The target was a cyclic nucleotide-binding/CBS domain-containing protein from Miltoncostaea.

Target sequence: MDRSVSEVMADVKVRLSPDDSIRRAAARLRDARTGLAVVDADGGGVFTERDLLRAISEGVDLDSARVGDHMTPQPVAVSADTTLGEACDRMIERGVRHLLVAGADGAVTGVLNMRDVVGVLSGAAALGAVPPARGS

Starting minibinder sequence: GLSPEDRERKRRMVEAAREAQRRWPSMSSAERRAALRELIDLTLDLADRNPGDPEDTDRAMPVAIELALSL

In silico complex, binder last:
Amino acid sequence: MDRSVSEVMADVKVRLSPDDSIRRAAARLRDARTGLAVVDADGGGVFTERDLLRAISEGVDLDSARVGDHMTPQPVAVSADTTLGEACDRMIERGVRHLLVAGADGAVTGVLNMRDVVGVLSGAAALGAVPPARGS
Amino acid sequence: GLSPEDRERKRRMVEAAREAQRRWPSMSSAERRAALRELIDLTLDLADRNPGDPEDTDRAMPVAIELALSL
């Protein structure tokens, strides 16, 4: 499985400021039908559906609570030429469901979900375009 | 494949989402917050138990978000 993450990654659909309200973040995720937003914060950030639900469960005021206080800081990122196997190993090691994909200039250009990686690896093994692994 | 116990948790999550949606117009603010908290707790618990299979919570997370936006 030597395909690179850039061949299978999804576009970043939502980008947020750390100063955005939780209400605005929720609406942006809903409208774009995505579970993840990239936050333009120092050191990087992501704001996920799970972060959102956690904030709501804590009883925050959706209009005054800010993304920067509820986001996942310092997200795990890989380069665009990282292989799918390496990306999968990184997700397992770090206990994360997603990776950000950074371009040569360091800008986040994509997102890679565990579900998508598993789907590609399972499909590649089933298609016969890649020699089947022994015993699988 | 969910365990029998997790299939029951998923059923309760789906029921909580449907009940919250159905009753929402007649609920007080306090009732809405309590219903939303219950739905969220069920959803996050199932997601945490099944980290590689987000489809199990796919129906409930959008419902919870939509209800929260209508608070």
């Amino acid at each position: 499985m030597d395909r690179s993450v850039s061949e299978v990654m999804a576009d970043v659909k939502v980008r947020l400021s750390p100063d955005d309200s939780i209400r605005r973040a929720a609406a942006r995720l809903r409208d774009a039908r995505t579970g993840l937003a990239v936050v333009d914060a120092d050191g990087g950030g992501v704001f996920t559906e799970r972060d959102l639900l956690r904030a709501i469960s804590e009883g925050v005021d959706l209009d005054s609570a800010r993304v920067g206080d509820h986001m996942t800081p310092q997200p795990v990122a890989v380069s665009a030429d990282t292989t799918l196997g390496e990306a999968c190993d990184r997700m397992i090691e770090r206990g994360v469901r997603h990776l950000l994909v950074a371009g040569a200039d360091g800008a986040v250009t994509g997102v890679l979900n565990m579900r998508d990686v598993v789907g590609v690896l399972s499909g590649a093994a089933a298609l016969g375009a890649v020699p089947p692994a022994r015993g699988s | 494949g969910l365990s029998p116990e997790d299939r029951e948790r998923k059923r309760r999550m789906v029921e909580a989402a449907r009940e919250a949606q159905r009753r929402w117009p007649s609920m007080s603010s306090a009732e809405r917050r309590a219903a939303l908290r219950e739905l969220i707790d069920l959803t996050l618990d199932l997601a945490d138990r099944n980290p590689g299979d987000p489809e199990d919570t796919d129906r409930a997370m959008p419902v919870a978000i939509e209800l929260a936006l209508s608070l």

All structures and outcomes here are computational predictions, not measurements from an assay.

## Design 1: R37V and L69K

Binder Arg37, in helix 2, grazed target Ser57. Leu69, in helix 3, lay against target Arg23, Ala26, Ala27 and Arg30, and made a backbone hydrogen bond to Arg23.

The design underperformed the starting sequence in silico by a wide margin, and no reliable complex emerged. Lysine probably suited neither the two alanines nor the positive charges flanking them, though R37V may have contributed.

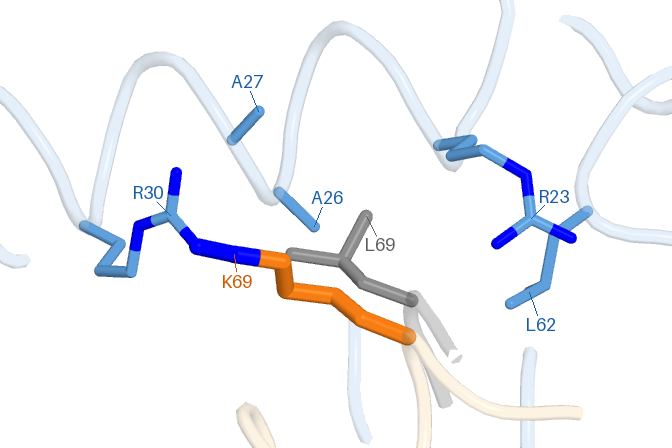
L69K beside target Arg23, Ala26, Ala27 and Arg30, with the old side chain gray, the new one orange and target residues blue. Dashes in these pictures mark polar contacts in a single prediction; a bond that most other predictions lack is treated as absent in the text.

## Design 2: A47T and P51G

Binder Ala47, in helix 2, only brushed target Arg50 and Arg97. Pro51, in the following loop, made a backbone hydrogen bond to that same Arg97.

In silico, this pair underperformed the parent sequence. Thr47 gained a hydrogen bond to target Arg50 and Gly51 kept the backbone bond, so the contacts did not explain the loss. Glycine may have loosened the loop, or β-branched threonine may have strained the helix.

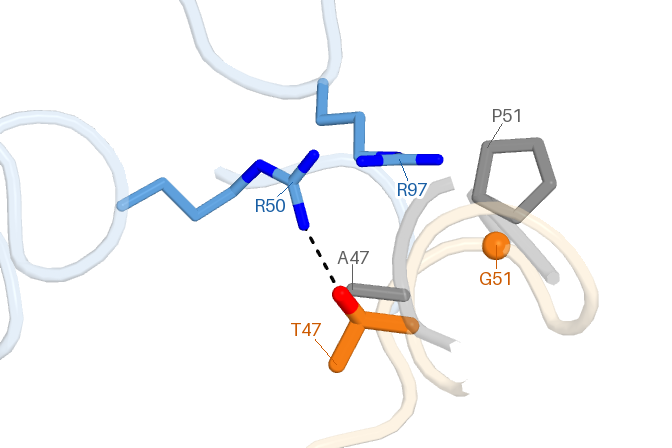
A47T and P51G near target Arg50 and Arg97.

## Design 3: R37T and I65L

Binder Arg37 had little contact with target Ser57, while Ile65, in helix 3, rested on target Glu49 and Leu52.

The result underperformed in silico. Thr37 remained peripheral, and Leu65 kept target Leu52 but traded Glu49 for Ala26 and Arg30. Binder Met61 also lost target Glu49, while binder Arg33 gained a hydrogen bond to the backbone of target Val60. The different branching of leucine may have disturbed the seating of helix 3.

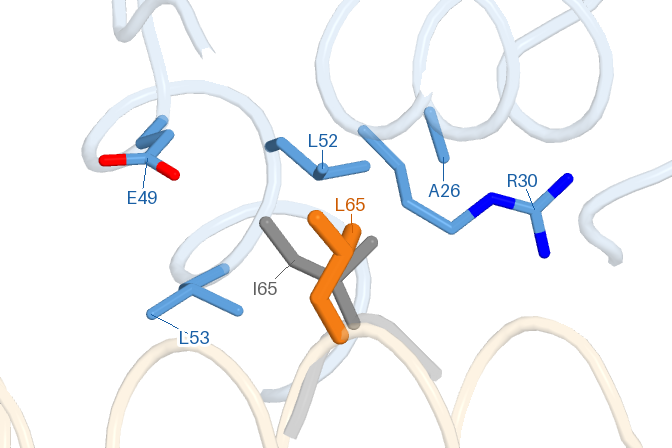
I65L among target Ala26, Arg30, Glu49 and Leu52.

## Design 4: L44W and M61Y

Binder Leu44, in helix 2, touched target Arg50 and Leu53. Met61, in helix 3, touched target Glu49 and Leu53.

Together, the substitutions underperformed heavily in silico. Trp44 shifted its contact from target Arg50 to Arg54, and Tyr61 kept methionine's partners while adding a hydrogen bond to Arg50. Two large rings converging on target Leu53 plausibly crowded the interface.

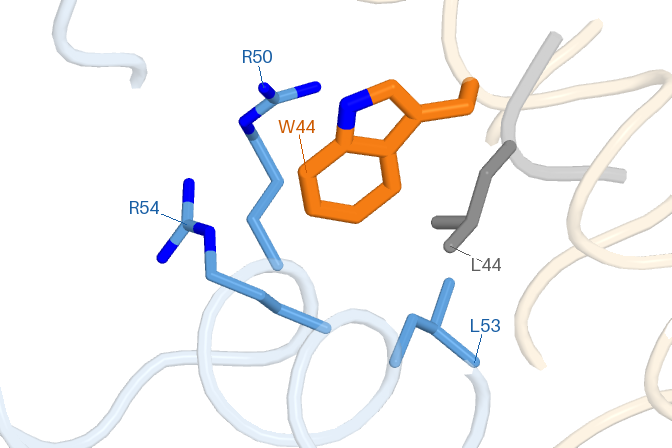
L44W beside target Arg50, Leu53 and Arg54.

## Design 5: G52L and P54T

Binder Gly52, in the loop between helices 2 and 3, had no consistent target partner. Pro54, early in helix 3, leaned on target Arg115.

This design outperformed the parent sequence in silico and replaced it. Leu52 reached target Ile92 and Met114, Thr54 touched target Arg97 as well as Arg115, and binder Asp58 gained a salt bridge to Arg115. Covering an unused hydrophobic patch was a likely benefit, although neither substitution was tested alone.

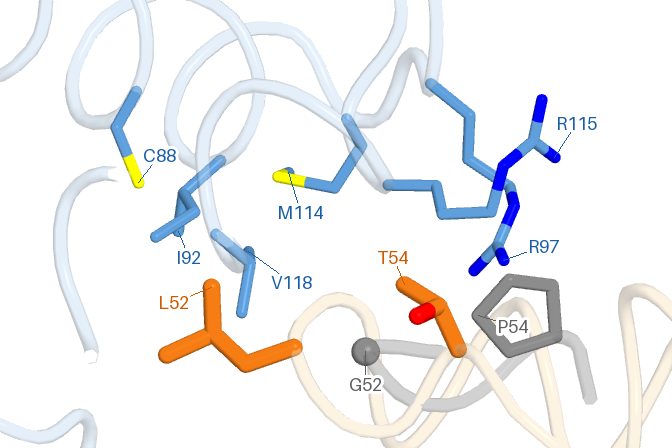
G52L and P54T near target Ile92, Arg97, Met114 and Arg115.

## Design 6: L52Y and L69F

Binder Leu52 covered target Ile92 and Met114, and Leu69 covered target Ala26, Ala27 and Arg30.

The aromatic pair underperformed the new parent sequence in silico. Tyr52 kept both partners, whereas Phe69 sat against target Ala26 and Leu62. The binder shifted, gaining contacts with target Leu53 and Arg97, but its Leu36 and Ile40 left target Ile56 and its Asp41 lost a hydrogen bond to target Ser57. The extra bulk may have displaced helix 2.

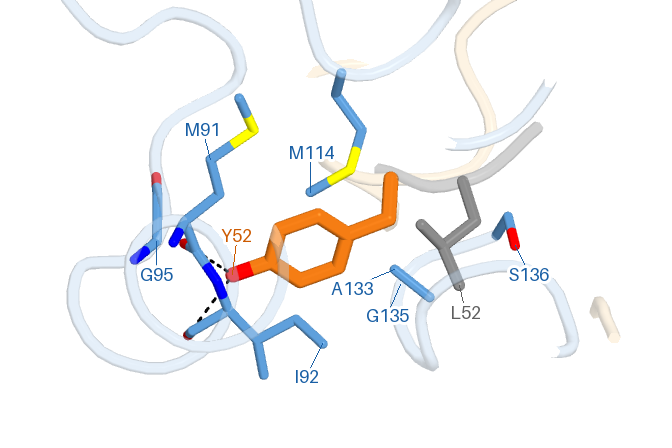
L52Y near target Met91, Ile92 and Met114.

## Design 7: D41N and M61L

Binder Asp41, in helix 2, hydrogen-bonded to target Ser57. Met61 stretched across target Glu49, Arg50 and Leu53.

Despite their conservative chemistry, these substitutions underperformed in silico. Asn41 merely skimmed the serine, Leu61 retained only target Leu53, and binder Leu44 lost target Arg54. A neutral amide is generally a weaker acceptor than a carboxylate, and leucine lacks methionine's reach; either could have mattered.

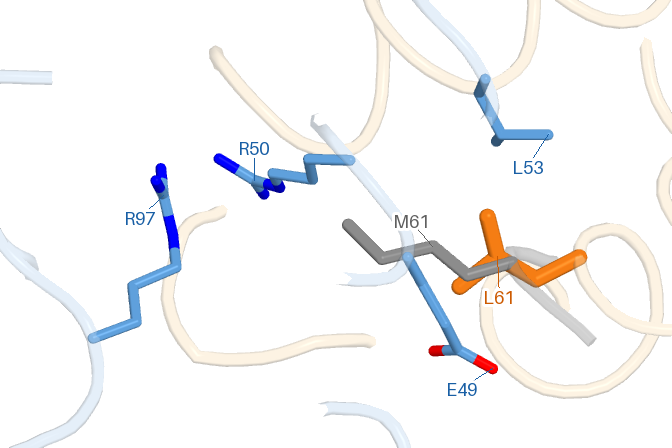
M61L among target Glu49, Arg50, Leu53 and Arg97.

## Design 8: L44E and R49Q

Binder Leu44 nestled against target Arg50, Leu53 and Arg54. Arg49, also in helix 2, made no lasting target contact.

The design underperformed severely in silico, with no dependable binding arrangement. Glutamate might seem suited to two arginines, but leucine probably used their aliphatic stems, together with target Leu53, as a nonpolar surface. Burying a charge there would be costly.

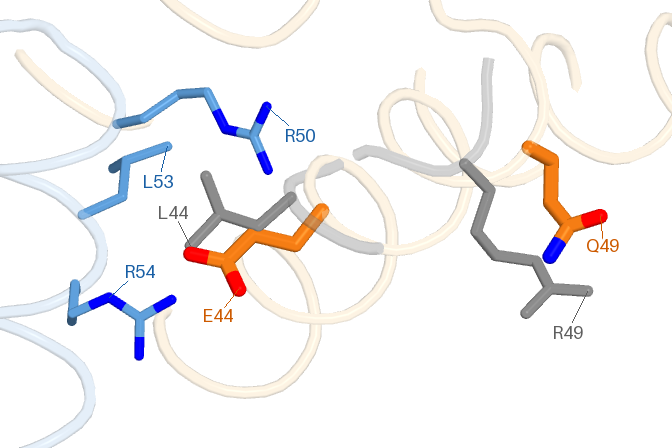
L44E and R49Q, with target Arg50, Leu53 and Arg54.

## Design 9: D48A and L69E

Binder Asp48, in helix 2, formed a salt bridge with target Arg50, and Leu69 rested on target Ala26, Ala27 and Arg30.

A large in silico underperformance followed, and the binder could not be placed with confidence. Alanine could not form the salt bridge, and glutamate offered little hydrophobic cover for the target's alanines. Designs with either charge at position 69 had now fared badly.

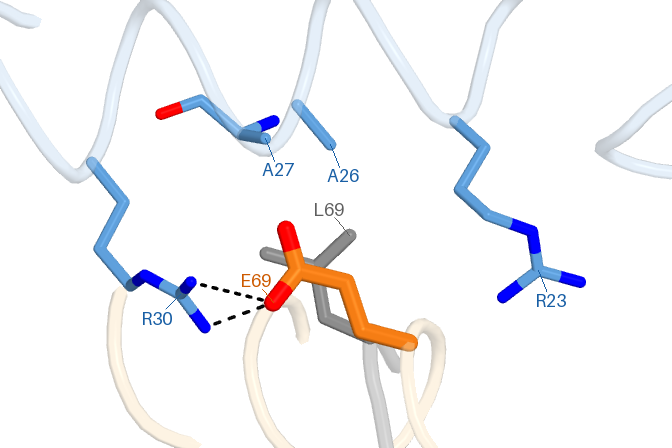
L69E near target Arg23, Ala26, Ala27 and Arg30.

## Design 10: L36K and D41E

In helix 2, binder Leu36 contacted target Ile56, and Asp41 hydrogen-bonded to target Ser57.

This combination greatly underperformed in silico and gave no trustworthy complex. Lysine would have brought a charge to a hydrophobic contact, while the longer glutamate may have overshot the serine.

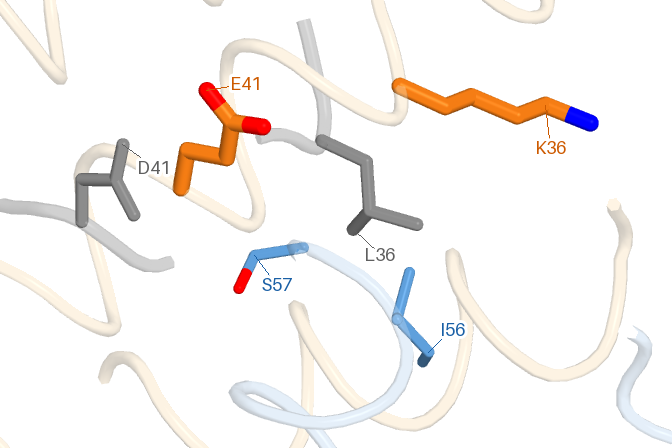
L36K and D41E beside target Ile56 and Ser57.

## Design 11: D58S and E66V

Both positions held acids in binder helix 3. Asp58 formed salt bridges with target Arg97 and Arg115, and Glu66 with target Arg30.

Without them, the design underperformed in silico. Ser58 had no steady partner, and Val66 only rested against target Arg30. Binder Ile65 gained target Ala26, but Leu36 and Asp41 lost their hold on the target. The missing charge pairs were the likeliest cause.

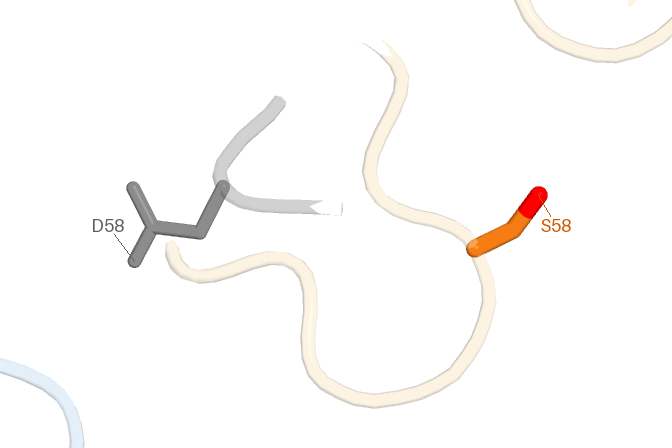
D58S, with the old binder laid onto the new pose and no target residue close enough to draw.

## Design 12: I40A and L52E

Binder Ile40, in helix 2, lay on target Leu53, Ile56 and Ser57, while Leu52 lay on target Ile92 and Met114.

The parent sequence outperformed this design in silico. Ala40 kept all its neighbors, and minor contacts appeared elsewhere, but Glu52 lost target Met114. Both substitutions probably reduced the hydrophobic surface buried.

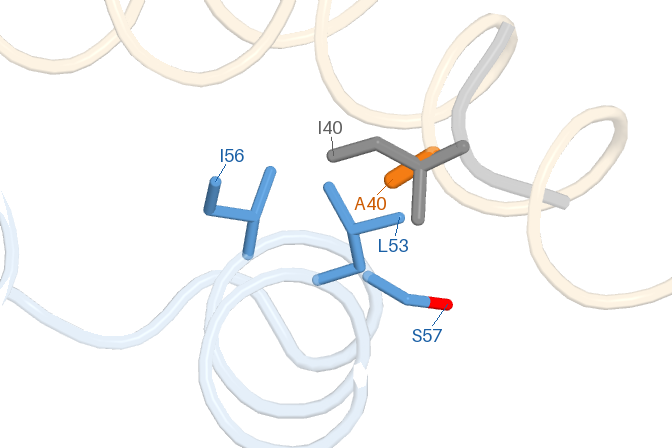
I40A beside target Leu53, Ile56 and Ser57.

## Design 13: E66Q and L69V

Binder Glu66 paired with target Arg30, and Leu69 spanned target Ala26, Ala27 and Arg30.

Here the in silico underperformance was large. Gln66 found no stable partner. Val69 made a backbone hydrogen bond to target Arg23, but its side chain reached only Ala26. Losing both the ionic and the nonpolar grip on target Arg30 likely loosened this end of helix 3.

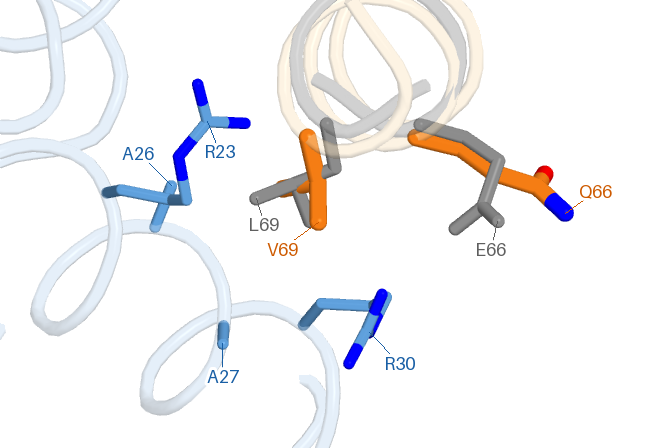
E66Q and L69V near target Arg23, Ala26, Ala27 and Arg30.

## Design 14: L36R and L44W

Binder Leu36 touched target Ile56, and Leu44 sat against target Arg50, Leu53 and Arg54.

The design fell far short, underperforming in silico with no credible docked structure. It combined a positive charge at position 36 with tryptophan at 44, features of designs 10 and 4 respectively. Charge mismatch, crowding or both could have been responsible.

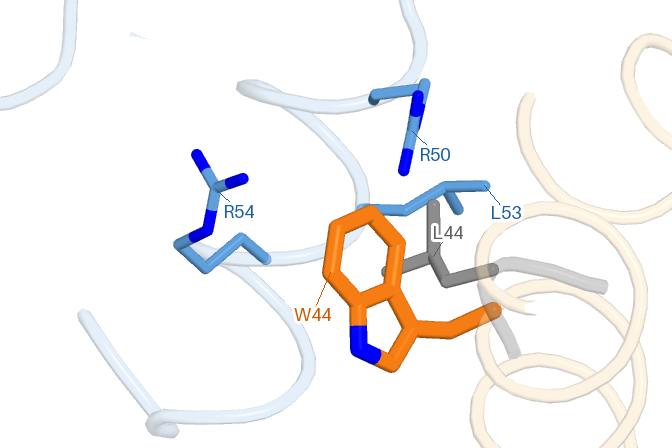
L44W with target Arg50, Leu53 and Arg54.

## Design 15: A47V and R49V

Binder Ala47 made only glancing contact with target Arg97, and Arg49 had no regular partner.

In silico, the two valines underperformed by a long way. Val47 added contact with target Arg50 and Arg97, and Val49 stayed clear, so the contacts offered no explanation. Two β-branched residues may have destabilized the end of helix 2.

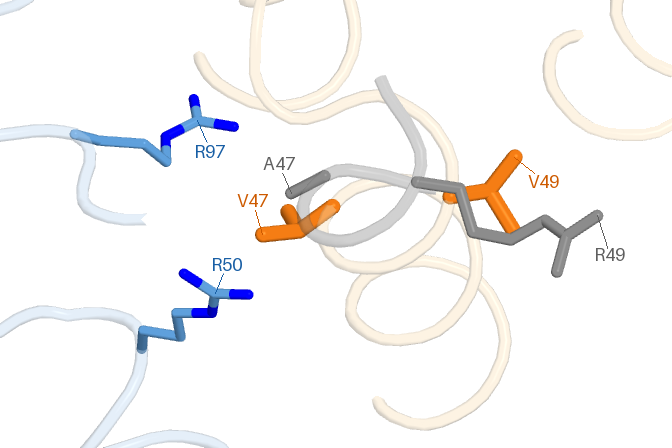
A47V and R49V, with target Arg50 and Arg97.

## Design 16: R37Y and I40P

Binder Arg37 skirted target Ser57, whereas Ile40 was seated on target Leu53, Ile56 and Ser57.

This pair underperformed drastically in silico, leaving the binding arrangement uncertain. Proline lacks the backbone NH needed within a helix and probably distorted helix 2. The effect of tyrosine could not be separated.

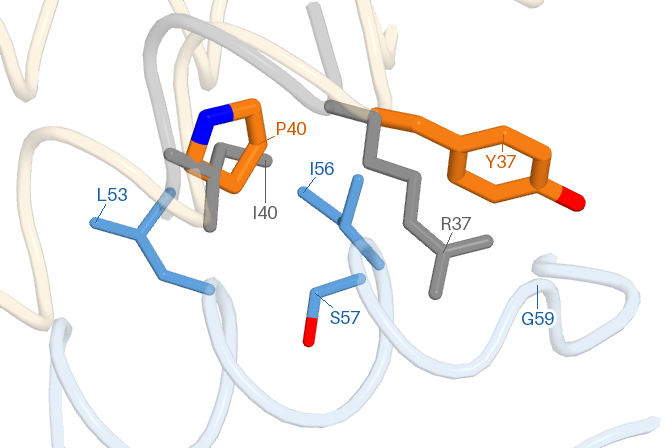
R37Y and I40P near target Leu53, Ile56 and Ser57.

## Design 17: A47Q and D56E

Binder Ala47 scarcely reached target Arg97, and Asp56, in helix 3, had no persistent target contact.

The design outperformed in silico by a wide margin and became the parent sequence. Gln47 hydrogen-bonded to target Arg50 and lay against Arg97. Binder Leu44 gained a backbone hydrogen bond to target Arg50, though binder Ile65 lost target Glu49.

Threonine at position 47 had also bonded to target Arg50, so glutamine's advantage may have been its reach and better fit to a helix. Glu56 remained off the interface but could have helped by stabilizing helix 3.

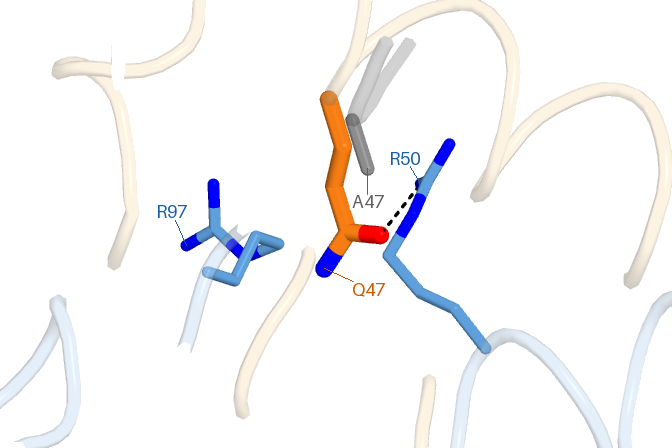
A47Q beside target Arg50 and Arg97.

## Design 18: L36V and L44Y

Binder Leu36 now only grazed target Ile56. Leu44 contacted target Arg50, Leu53 and Arg54, with a backbone hydrogen bond to Arg50.

Against the updated parent sequence, the design underperformed sharply in silico. Val36 lost contact, while Tyr44 hydrogen-bonded to the backbone of target Arg50 and Arg54. Binder Ile65 regained target Glu49, but Ile40 and Asp41 lost target Ser57, and binder Leu52 lost target Met114. As with tryptophan, the ring may have been too bulky for the site.

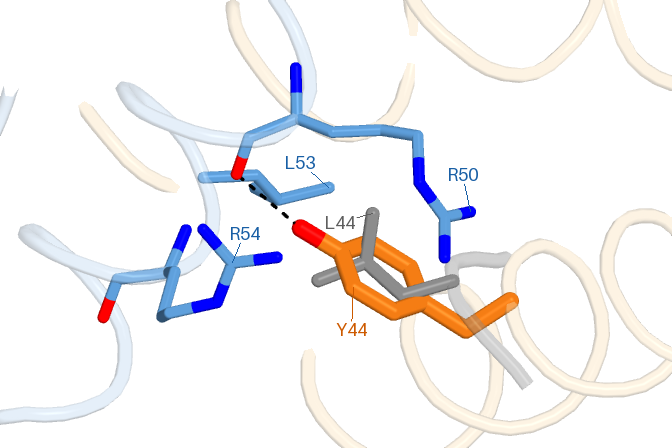
L44Y among target Arg50, Leu53 and Arg54.

## What the predictions favored

Design 17 was the best overall. It carried A47Q, G52L, P54T and D56E, far outperformed the starting sequence in silico, and had a confidently predicted interface.

Final sequence: GLSPEDRERKRRMVEAAREAQRRWPSMSSAERRAALRELIDLTLDLQDRNPLDTEETDRAMPVAIELALSL

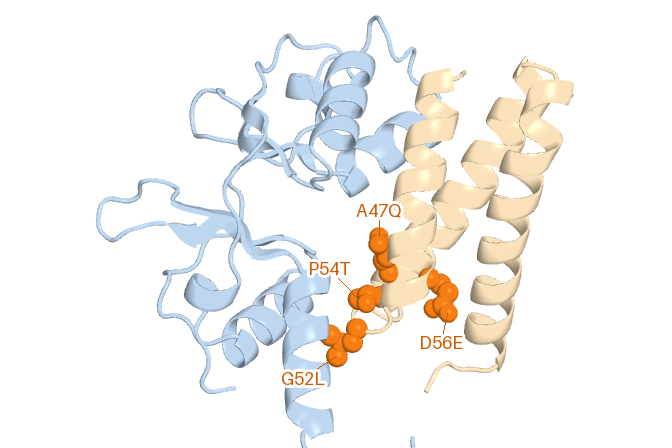
The final complex, with the target pale blue, the binder pale orange and side chains that differ from the start as orange spheres.

Because substitutions came in pairs, preferences at single positions remained inferences. The predictions favored nonpolar, nonaromatic side chains at the core: binder Ile40, Leu44, Met61, Ile65 and Ala68 over target Leu52, Leu53 and Ile56. On either side, they favored binder Leu69 on target Ala26 and Ala27, and binder Leu52 on target Ile92 and Met114.

Around these patches, the favored partners were acidic or polar. Binder Asp48 and Gln47 engaged target Arg50, Asp58 engaged target Arg97 and Arg115, Glu66 engaged target Arg30, and Asp41 engaged target Ser57.

The predictions argued against charges at binder positions 36, 44, 52 and 69, aromatic rings at 44, 52, 61 and 69, and smaller side chains at 40 and 69. They also disfavored removing the interface acids, or adding proline or β-branched residues to helix 2. Extra hydrogen bonds alone did not ensure better predicted binding; the best design extended the interface while preserving its hydrophobic core and salt bridges.